The target is a signal transduction histidine kinase from Oxalobacteraceae, and the binder is a 64-residue minibinder.

Target: MRAWIIIAVLTSCVAHAAPAEKDAVALAEKGAQFVRAHGKAEMIARINSKDPEFNQGALYLAMRDMQGITIAHPTTALIGKNLLDVPDADGKLFRQEMVALANGVGHGWVDYKFRNPETGRVEAKRTYVLRVGDVALEAGIYKH
Starting binder: MIDFKKLSREELKELRKFLNEAINSAIPPEPTTIKFSSGREIYMEASDIAKLFDDYPKINKLLQ

Predicted complex (target, then binder):
Amino acid sequence: MRAWIIIAVLTSCVAHAAPAEKDAVALAEKGAQFVRAHGKAEMIARINSKDPEFNQGALYLAMRDMQGITIAHPTTALIGKNLLDVPDADGKLFRQEMVALANGVGHGWVDYKFRNPETGRVEAKRTYVLRVGDVALEAGIYKH
Amino acid sequence: MIDFKKLSREELKELRKFLNEAINSAIPPEPTTIKFSSGREIYMEASDIAKLFDDYPKINKLLQ
Repeated sequence: MRAWIIIAVLTSCVAHAAPAEKDAVALAEKGAQFVRAHGKAEMIARINSKDPEFNQGALYLAMRDMQGITIAHPTTALIGKNLLDVPDADGKLFRQEMVALANGVGHGWVDYKFRNPETGRVEAKRTYVLRVGDVALEAGIYKH
Repeated sequence: MIDFKKLSREELKELRKFLNEAINSAIPPEPTTIKFSSGREIYMEASDIAKLFDDYPKINKLLQ
């Protein structure tokens, strides 16, 4: 009997817990501090280039302006687009809620459906929106 | 590019659904042939699909 193989496999399987709400908030707050220190243009460049500091697979930053235009995203095809009228799989206009939070209280959560880049499947996603200056940062987690 | 006025209402709904799924996919567009239930087929390069994301509001308005 070789118990060592079982122990090694279990250790590998426990290496990474899925991101939680606190991780999305921490990433958005780190991004906001970065914007205050280095300006939004540098944050845009980091987001668009998938810099590992701000892009960790299913947990990543995006940026939207106060009118709802996507100004930074790891998916290049979304950059510069007005997607406010594009619903999720359940018909929810979730980007309009994000813009309302940013123009209102300046932060909050939006729940919607979106494809998970790690699984390739449409999954429930919960995104923290955080305004900094004249832009909003977005960091989301996928819920099982 | 696609002339939306030549598409039927059902074809426009199918195109909107395709774009909706592509926009919310978190992956880059790839060259694909859009196959409509009518039998119509439209081949698109990845860049054509990305540009077509700008047209979602126009397609939505045509379906109102």

Every structure and binding outcome below is computed from modeled complexes of the two chains, not measured.

### N24E

Once N24E is made, the binder is predicted to grip the target far more loosely than the parent, here the starting design. N24 sits in the loop after the binder's helix 1. Its side chain hydrogen-bonds to the backbone of the target's P87, it also bonds to R95, and it packs against F94 and F114, while its backbone pairs with that of R115. E24 has no reliably modeled position, so none of this can be counted on. Glutamate is longer and charged, which probably suits this spot poorly. The parent stays.

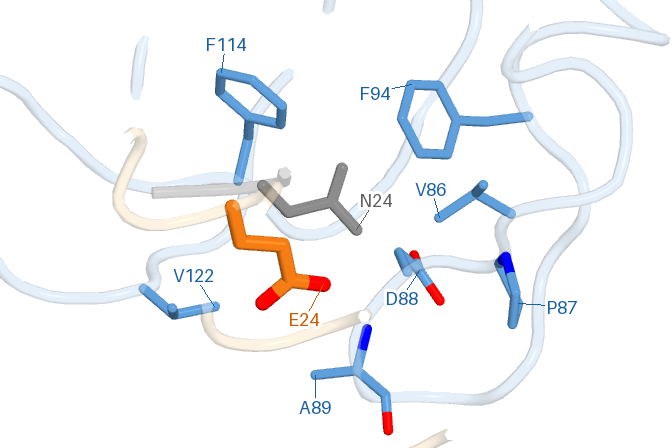
N24E, with the old side chain in gray, the new one in orange and target residues including P87, F94 and F114 in blue. Here and below, any dashes link polar atoms that lie close in one sampled model; the text goes by what most predictions agree on, which may be fewer bonds.

### S25Q

Variant S25Q on the binder; predicted affinity is decreased relative to the parent. S25, in the same loop, makes only slight contact with the target's R115. Q25 adds a hydrogen bond from its own backbone to R115, but neighbors pay for it: N24 loses its bond to R95 and its packing on F114, and A26 no longer packs on P117. The larger side chain may be disturbing a tightly arranged loop. S25 is kept.

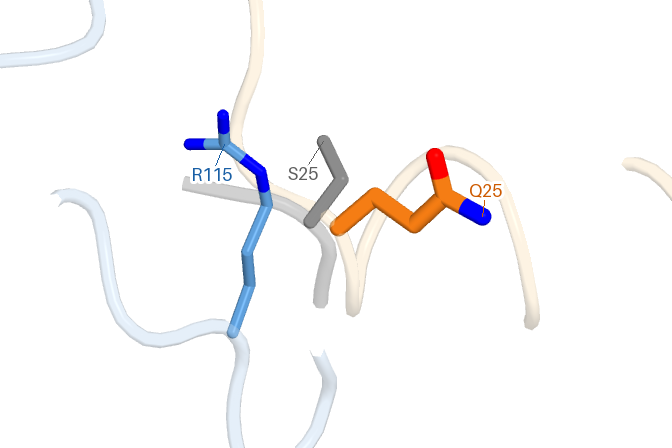
S25Q beside the target's R115.

### P28F

Re: P28F on this binder, the model expects it to bind the target more loosely. P28 is a loop residue lying close to the target's T75 without really using it. F28 does pack on T75, yet A26 loses its contact with P117 and A50 its contact with A77. A likely reason is that a big, greasy ring gains little from a polar threonine. The parent is unchanged.

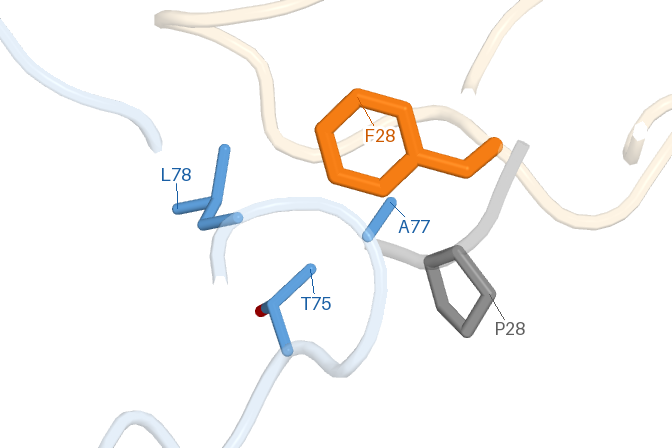
P28F near the target's T75, A77 and L78.

### A50S

Model says A50S leaves the predicted interface about as strong as the parent's. A50 is on the binder's helix 2, packing on the target's A77 while its backbone hydrogen-bonds to K81. S50 keeps the backbone bond and loses the packing. Since alanine and serine are close in size, the swap is plausibly a mild one. With no gain, A50 stays.

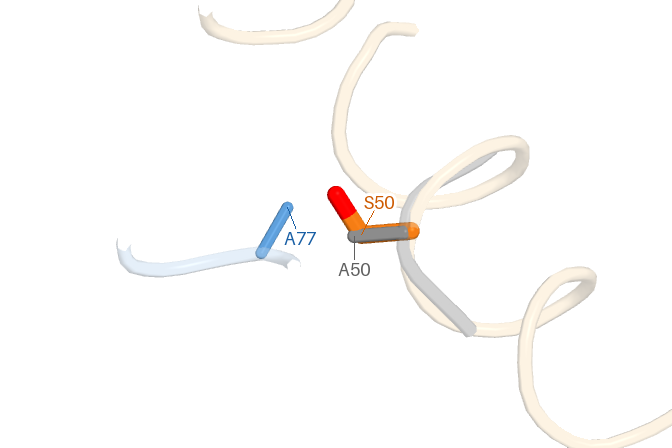
A50S facing the target's A77.

### N24H

The verdict on N24H is strongly reduced binding, as predicted. This mutant returns to the loop position that contacts P87, F94, F114, R95 and R115. H24 keeps everything except the side-chain hydrogen bond to the backbone of P87. Nearby, N20 stops packing on P87 while Y56 starts to. The lost bond is the clearest suspect, since glutamate here has no dependable version of it either. N24 remains in the parent.

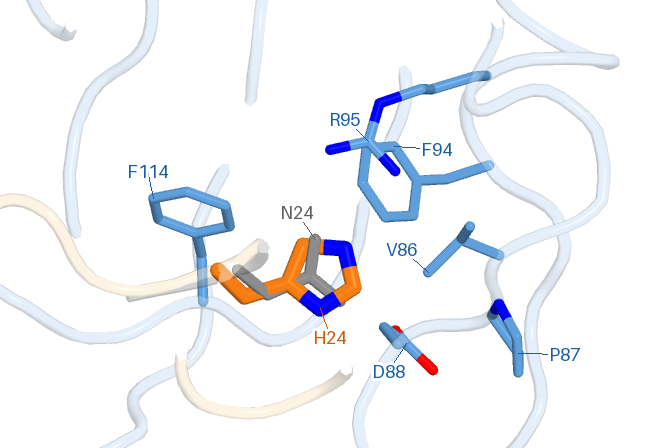
N24H among target residues including P87, F94, R95 and F114.

### Y56E

Once Y56E is made, the binder is expected to hold the target far more loosely than the parent does. Y56, on helix 2, lays its ring against the target's D85 and V86. E56 has no position the model is sure of. Charge is a sensible explanation: glutamate brings a negative group towards an aspartate and gives up the aromatic surface that V86 was using. Y56 stays.

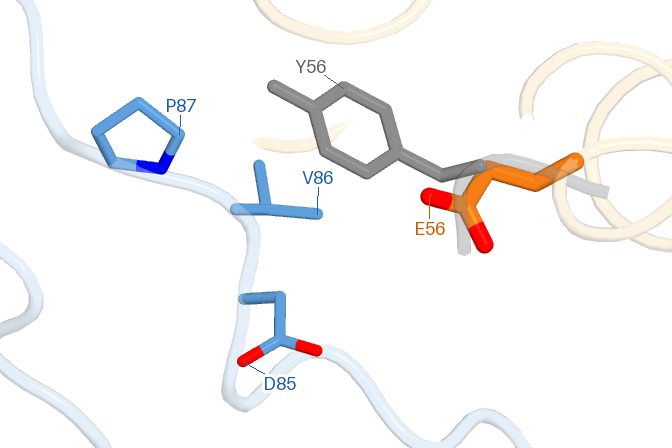
Y56E next to the target's D85, V86 and P87.

### A26P

Variant A26P on the binder; predicted affinity is increased relative to the parent. A26 is a loop residue packing on the target's F114 and P117. P26 keeps both, adds Y60 and R115, and its backbone hydrogen-bonds to T75. S25 now packs on R115, I27 on P117 and Y56 on P87, though N20 gives up its packing on P87. Proline's larger nonpolar surface probably suits the aromatic neighbors. A26P is carried forward, so the parent now has P26.

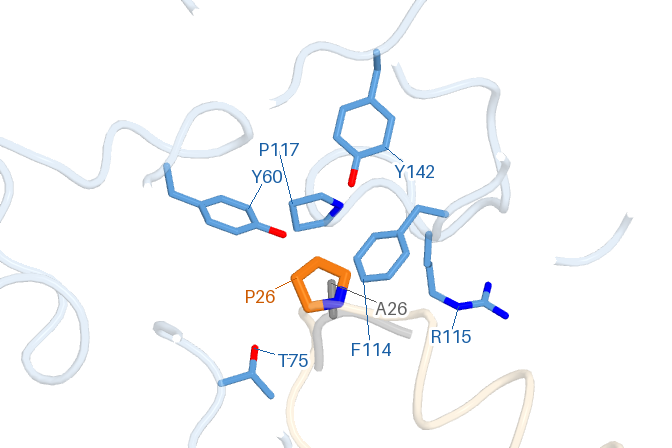
A26P with target residues including Y60, T75, F114, R115 and P117.

### S25L

Re: S25L on this binder, the prediction is that it binds the target much more loosely. In the new parent, S25 packs on the target's R115. L25 has no settled position in the model. Leucine is bulkier and cannot hydrogen-bond through its side chain; as glutamine also does badly here, size looks like the shared problem. The parent keeps S25.

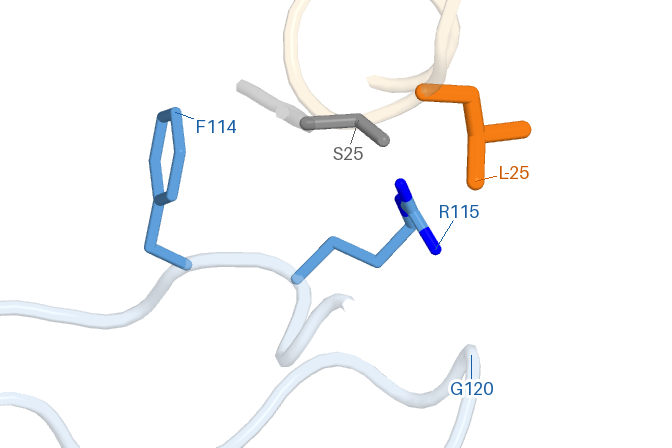
S25L near the target's F114, R115 and G120.

### Y56L

Model says Y56L greatly weakens the predicted interface with the target. Y56 packs on the target's V86 and P87 in this parent, whereas L56 only grazes V86. N20 picks up packing on V86, but I23 loses its own, and P29 and A50 both come off A77. Leucine is nonpolar too, so greasiness alone seems insufficient; the broad aromatic ring is probably what counts. Y56 stays again.

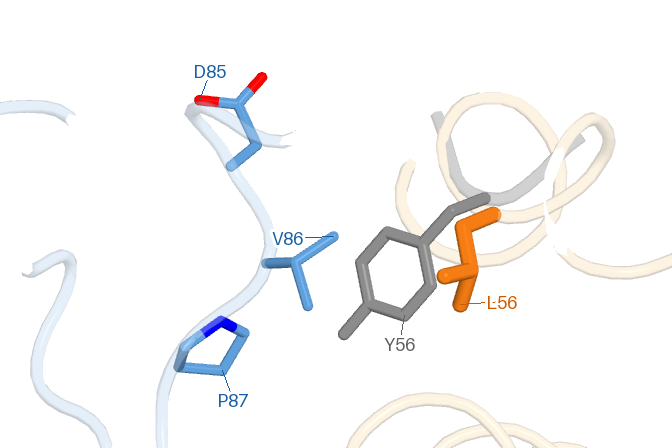
Y56L beside the target's D85, V86 and P87.

### P28E

The verdict on P28E is improved binding, by prediction. P28 merely sits near the target's T75. E28 packs on T75 and T76, and its side chain hydrogen-bonds to T76 and to the backbone of T76 and A77. The one recorded cost is A50's backbone bond to K81. An acidic, hydrogen-bonding group apparently suits this polar stretch better than proline or phenylalanine. P28E joins A26P in the parent.

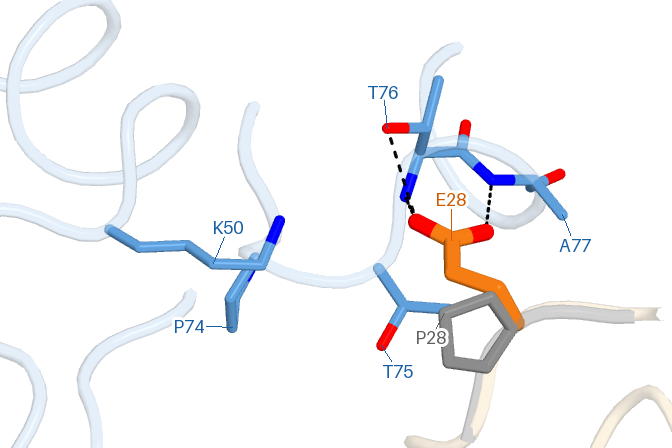
P28E with target residues including T75, T76 and A77.

### N20T

Once N20T is made, the binder is predicted to grip the target about as tightly as the parent does. N20, on helix 1, hydrogen-bonds through its side chain to the backbone of the target's P87. T20 loses that bond and only brushes V86 and P87. Threonine's shorter side chain may simply not reach, and the model seems to set little store by the loss. N20 stays.

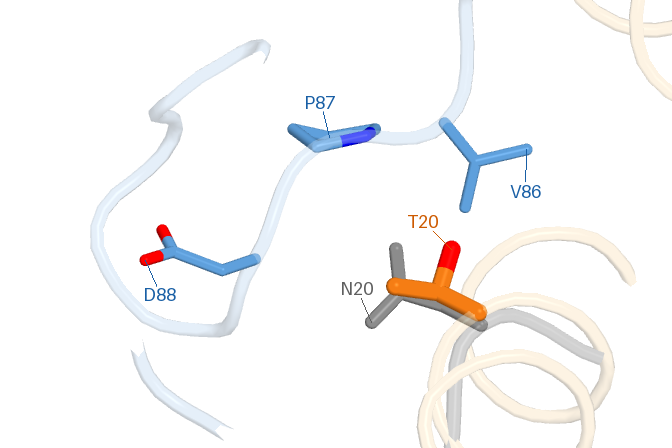
N20T near the target's V86, P87 and D88.

### E28R

Variant E28R on the binder; predicted affinity is sharply decreased relative to the parent. This replaces the acid that bonds to the target's T76 and A77. R28 makes none of those hydrogen bonds and has only a glancing contact with T75. Farther off, N20 swaps its bond to P87 for packing, and Y56 leaves P87. Reversing the charge probably removes just what E28 supplies. The parent keeps E28.

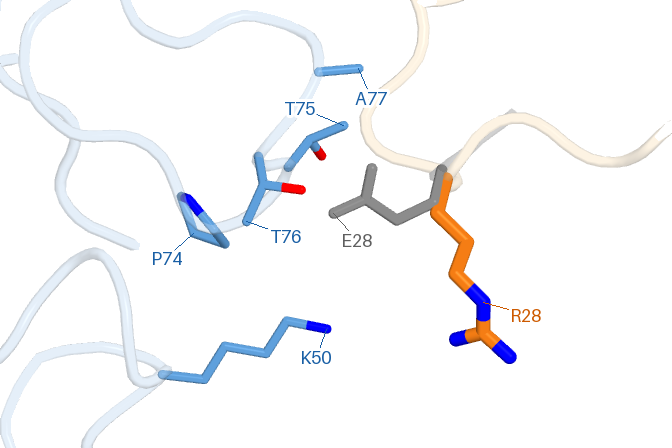
E28R with target residues including T75, T76 and A77.

### A50V

Re: A50V on this binder, the model has it binding the target much like the parent. A50 packs on the target's A77. V50 does the same and regains the backbone hydrogen bond to K81, while P26 loses its packing on Y60. Valine is only modestly larger and still nonpolar, so a small effect is reasonable. A50 is retained.

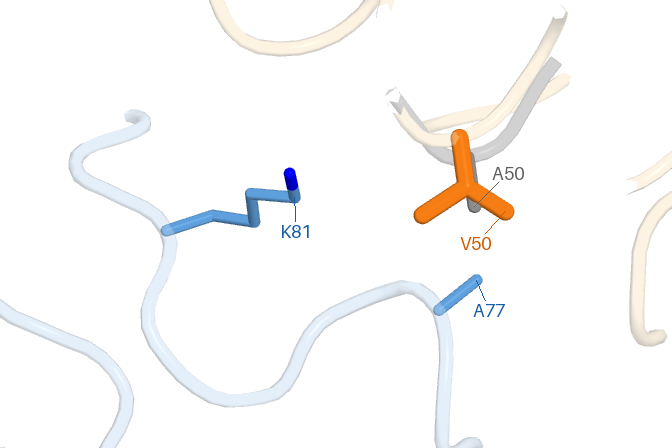
A50V close to the target's A77 and K81.

### P29F

Model says P29F badly weakens the predicted interface with the target. P29 is a loop residue packing on the target's A77. F29 still touches A77, but A50 and F53 both lose their packing there, and N20 trades its hydrogen bond to P87 for packing. I23 gains L78. The bulky ring may be crowding out its neighbors around a small alanine. P29 stays.

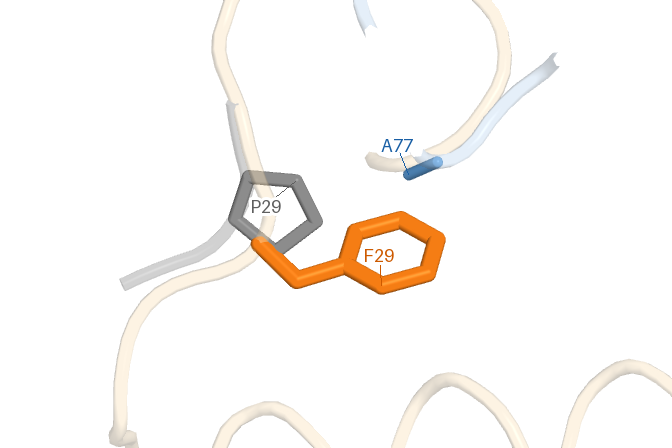
P29F against the target's A77.

### P29Q

The verdict on P29Q is reduced binding, again as predicted. Where P29 packs on the target's A77, Q29 has no lasting contact at all. E28 loses its packing on T76 and its bond to the backbone of A77, and N20's bond to P87 gives way to packing. A polar side chain has little to offer a nonpolar alanine. The parent holds.

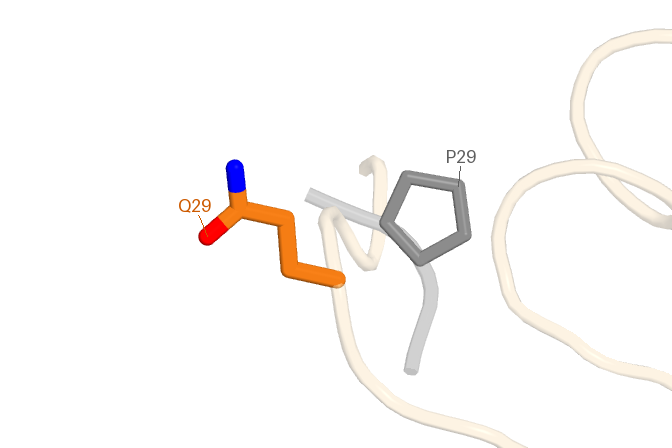
P29Q, with the old binder laid onto the new pose and no target residue close enough to be drawn.

### N20D

Once N20D is made, the binder is expected to hold the target about as well as the parent. N20's side-chain hydrogen bond to the backbone of P87 disappears, and D20 packs on P87 instead. Y56 shifts its packing from P87 to D85. Aspartate is nearly the same size as asparagine, which may soften the change. N20 is kept.

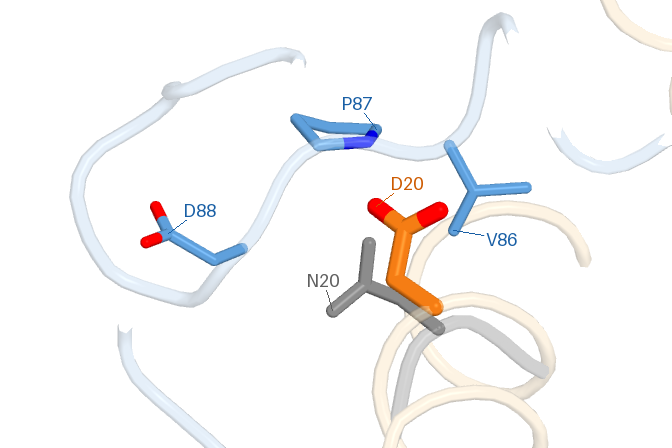
N20D near the target's V86, P87 and D88.

### What this target wants from a binder

The best design is the start plus A26P + P28E, predicted to bind far better than the start.

Final binder: MIDFKKLSREELKELRKFLNEAINSPIEPEPTTIKFSSGREIYMEASDIAKLFDDYPKINKLLQ

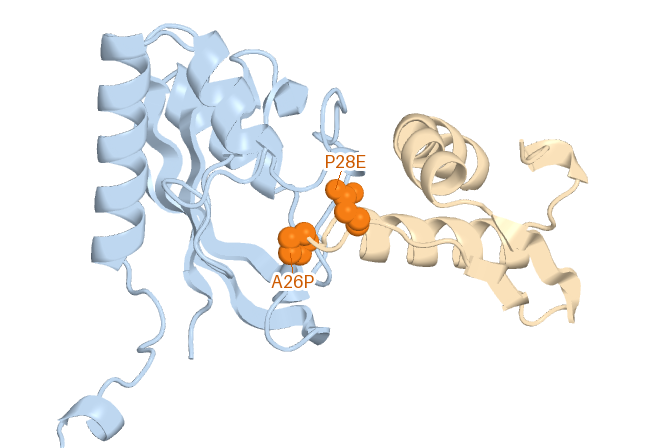
The whole final complex, target in pale blue and binder in pale orange, with the changed side chains as orange spheres.

The predictions favor keeping N24, whose side chain bonds to the backbone of P87; both replacements fare far worse. They favor an aromatic ring at position 56 against V86 and P87, as neither an acid nor leucine stands in for tyrosine. Position 25 wants something small, position 26 does better with proline than alanine, and position 29 prefers proline to a bulky ring or a polar chain beside A77. At 28, an acid that can hydrogen-bond to T76 and A77 is best; avoid a positive charge or a large greasy group. Positions 20 and 50 tolerate the modest swaps tried, so they are poor places to look for big gains. I23, F53 and D54, which forms a salt bridge with K81, also line the modeled interface, but they were never varied, so their importance remains untested.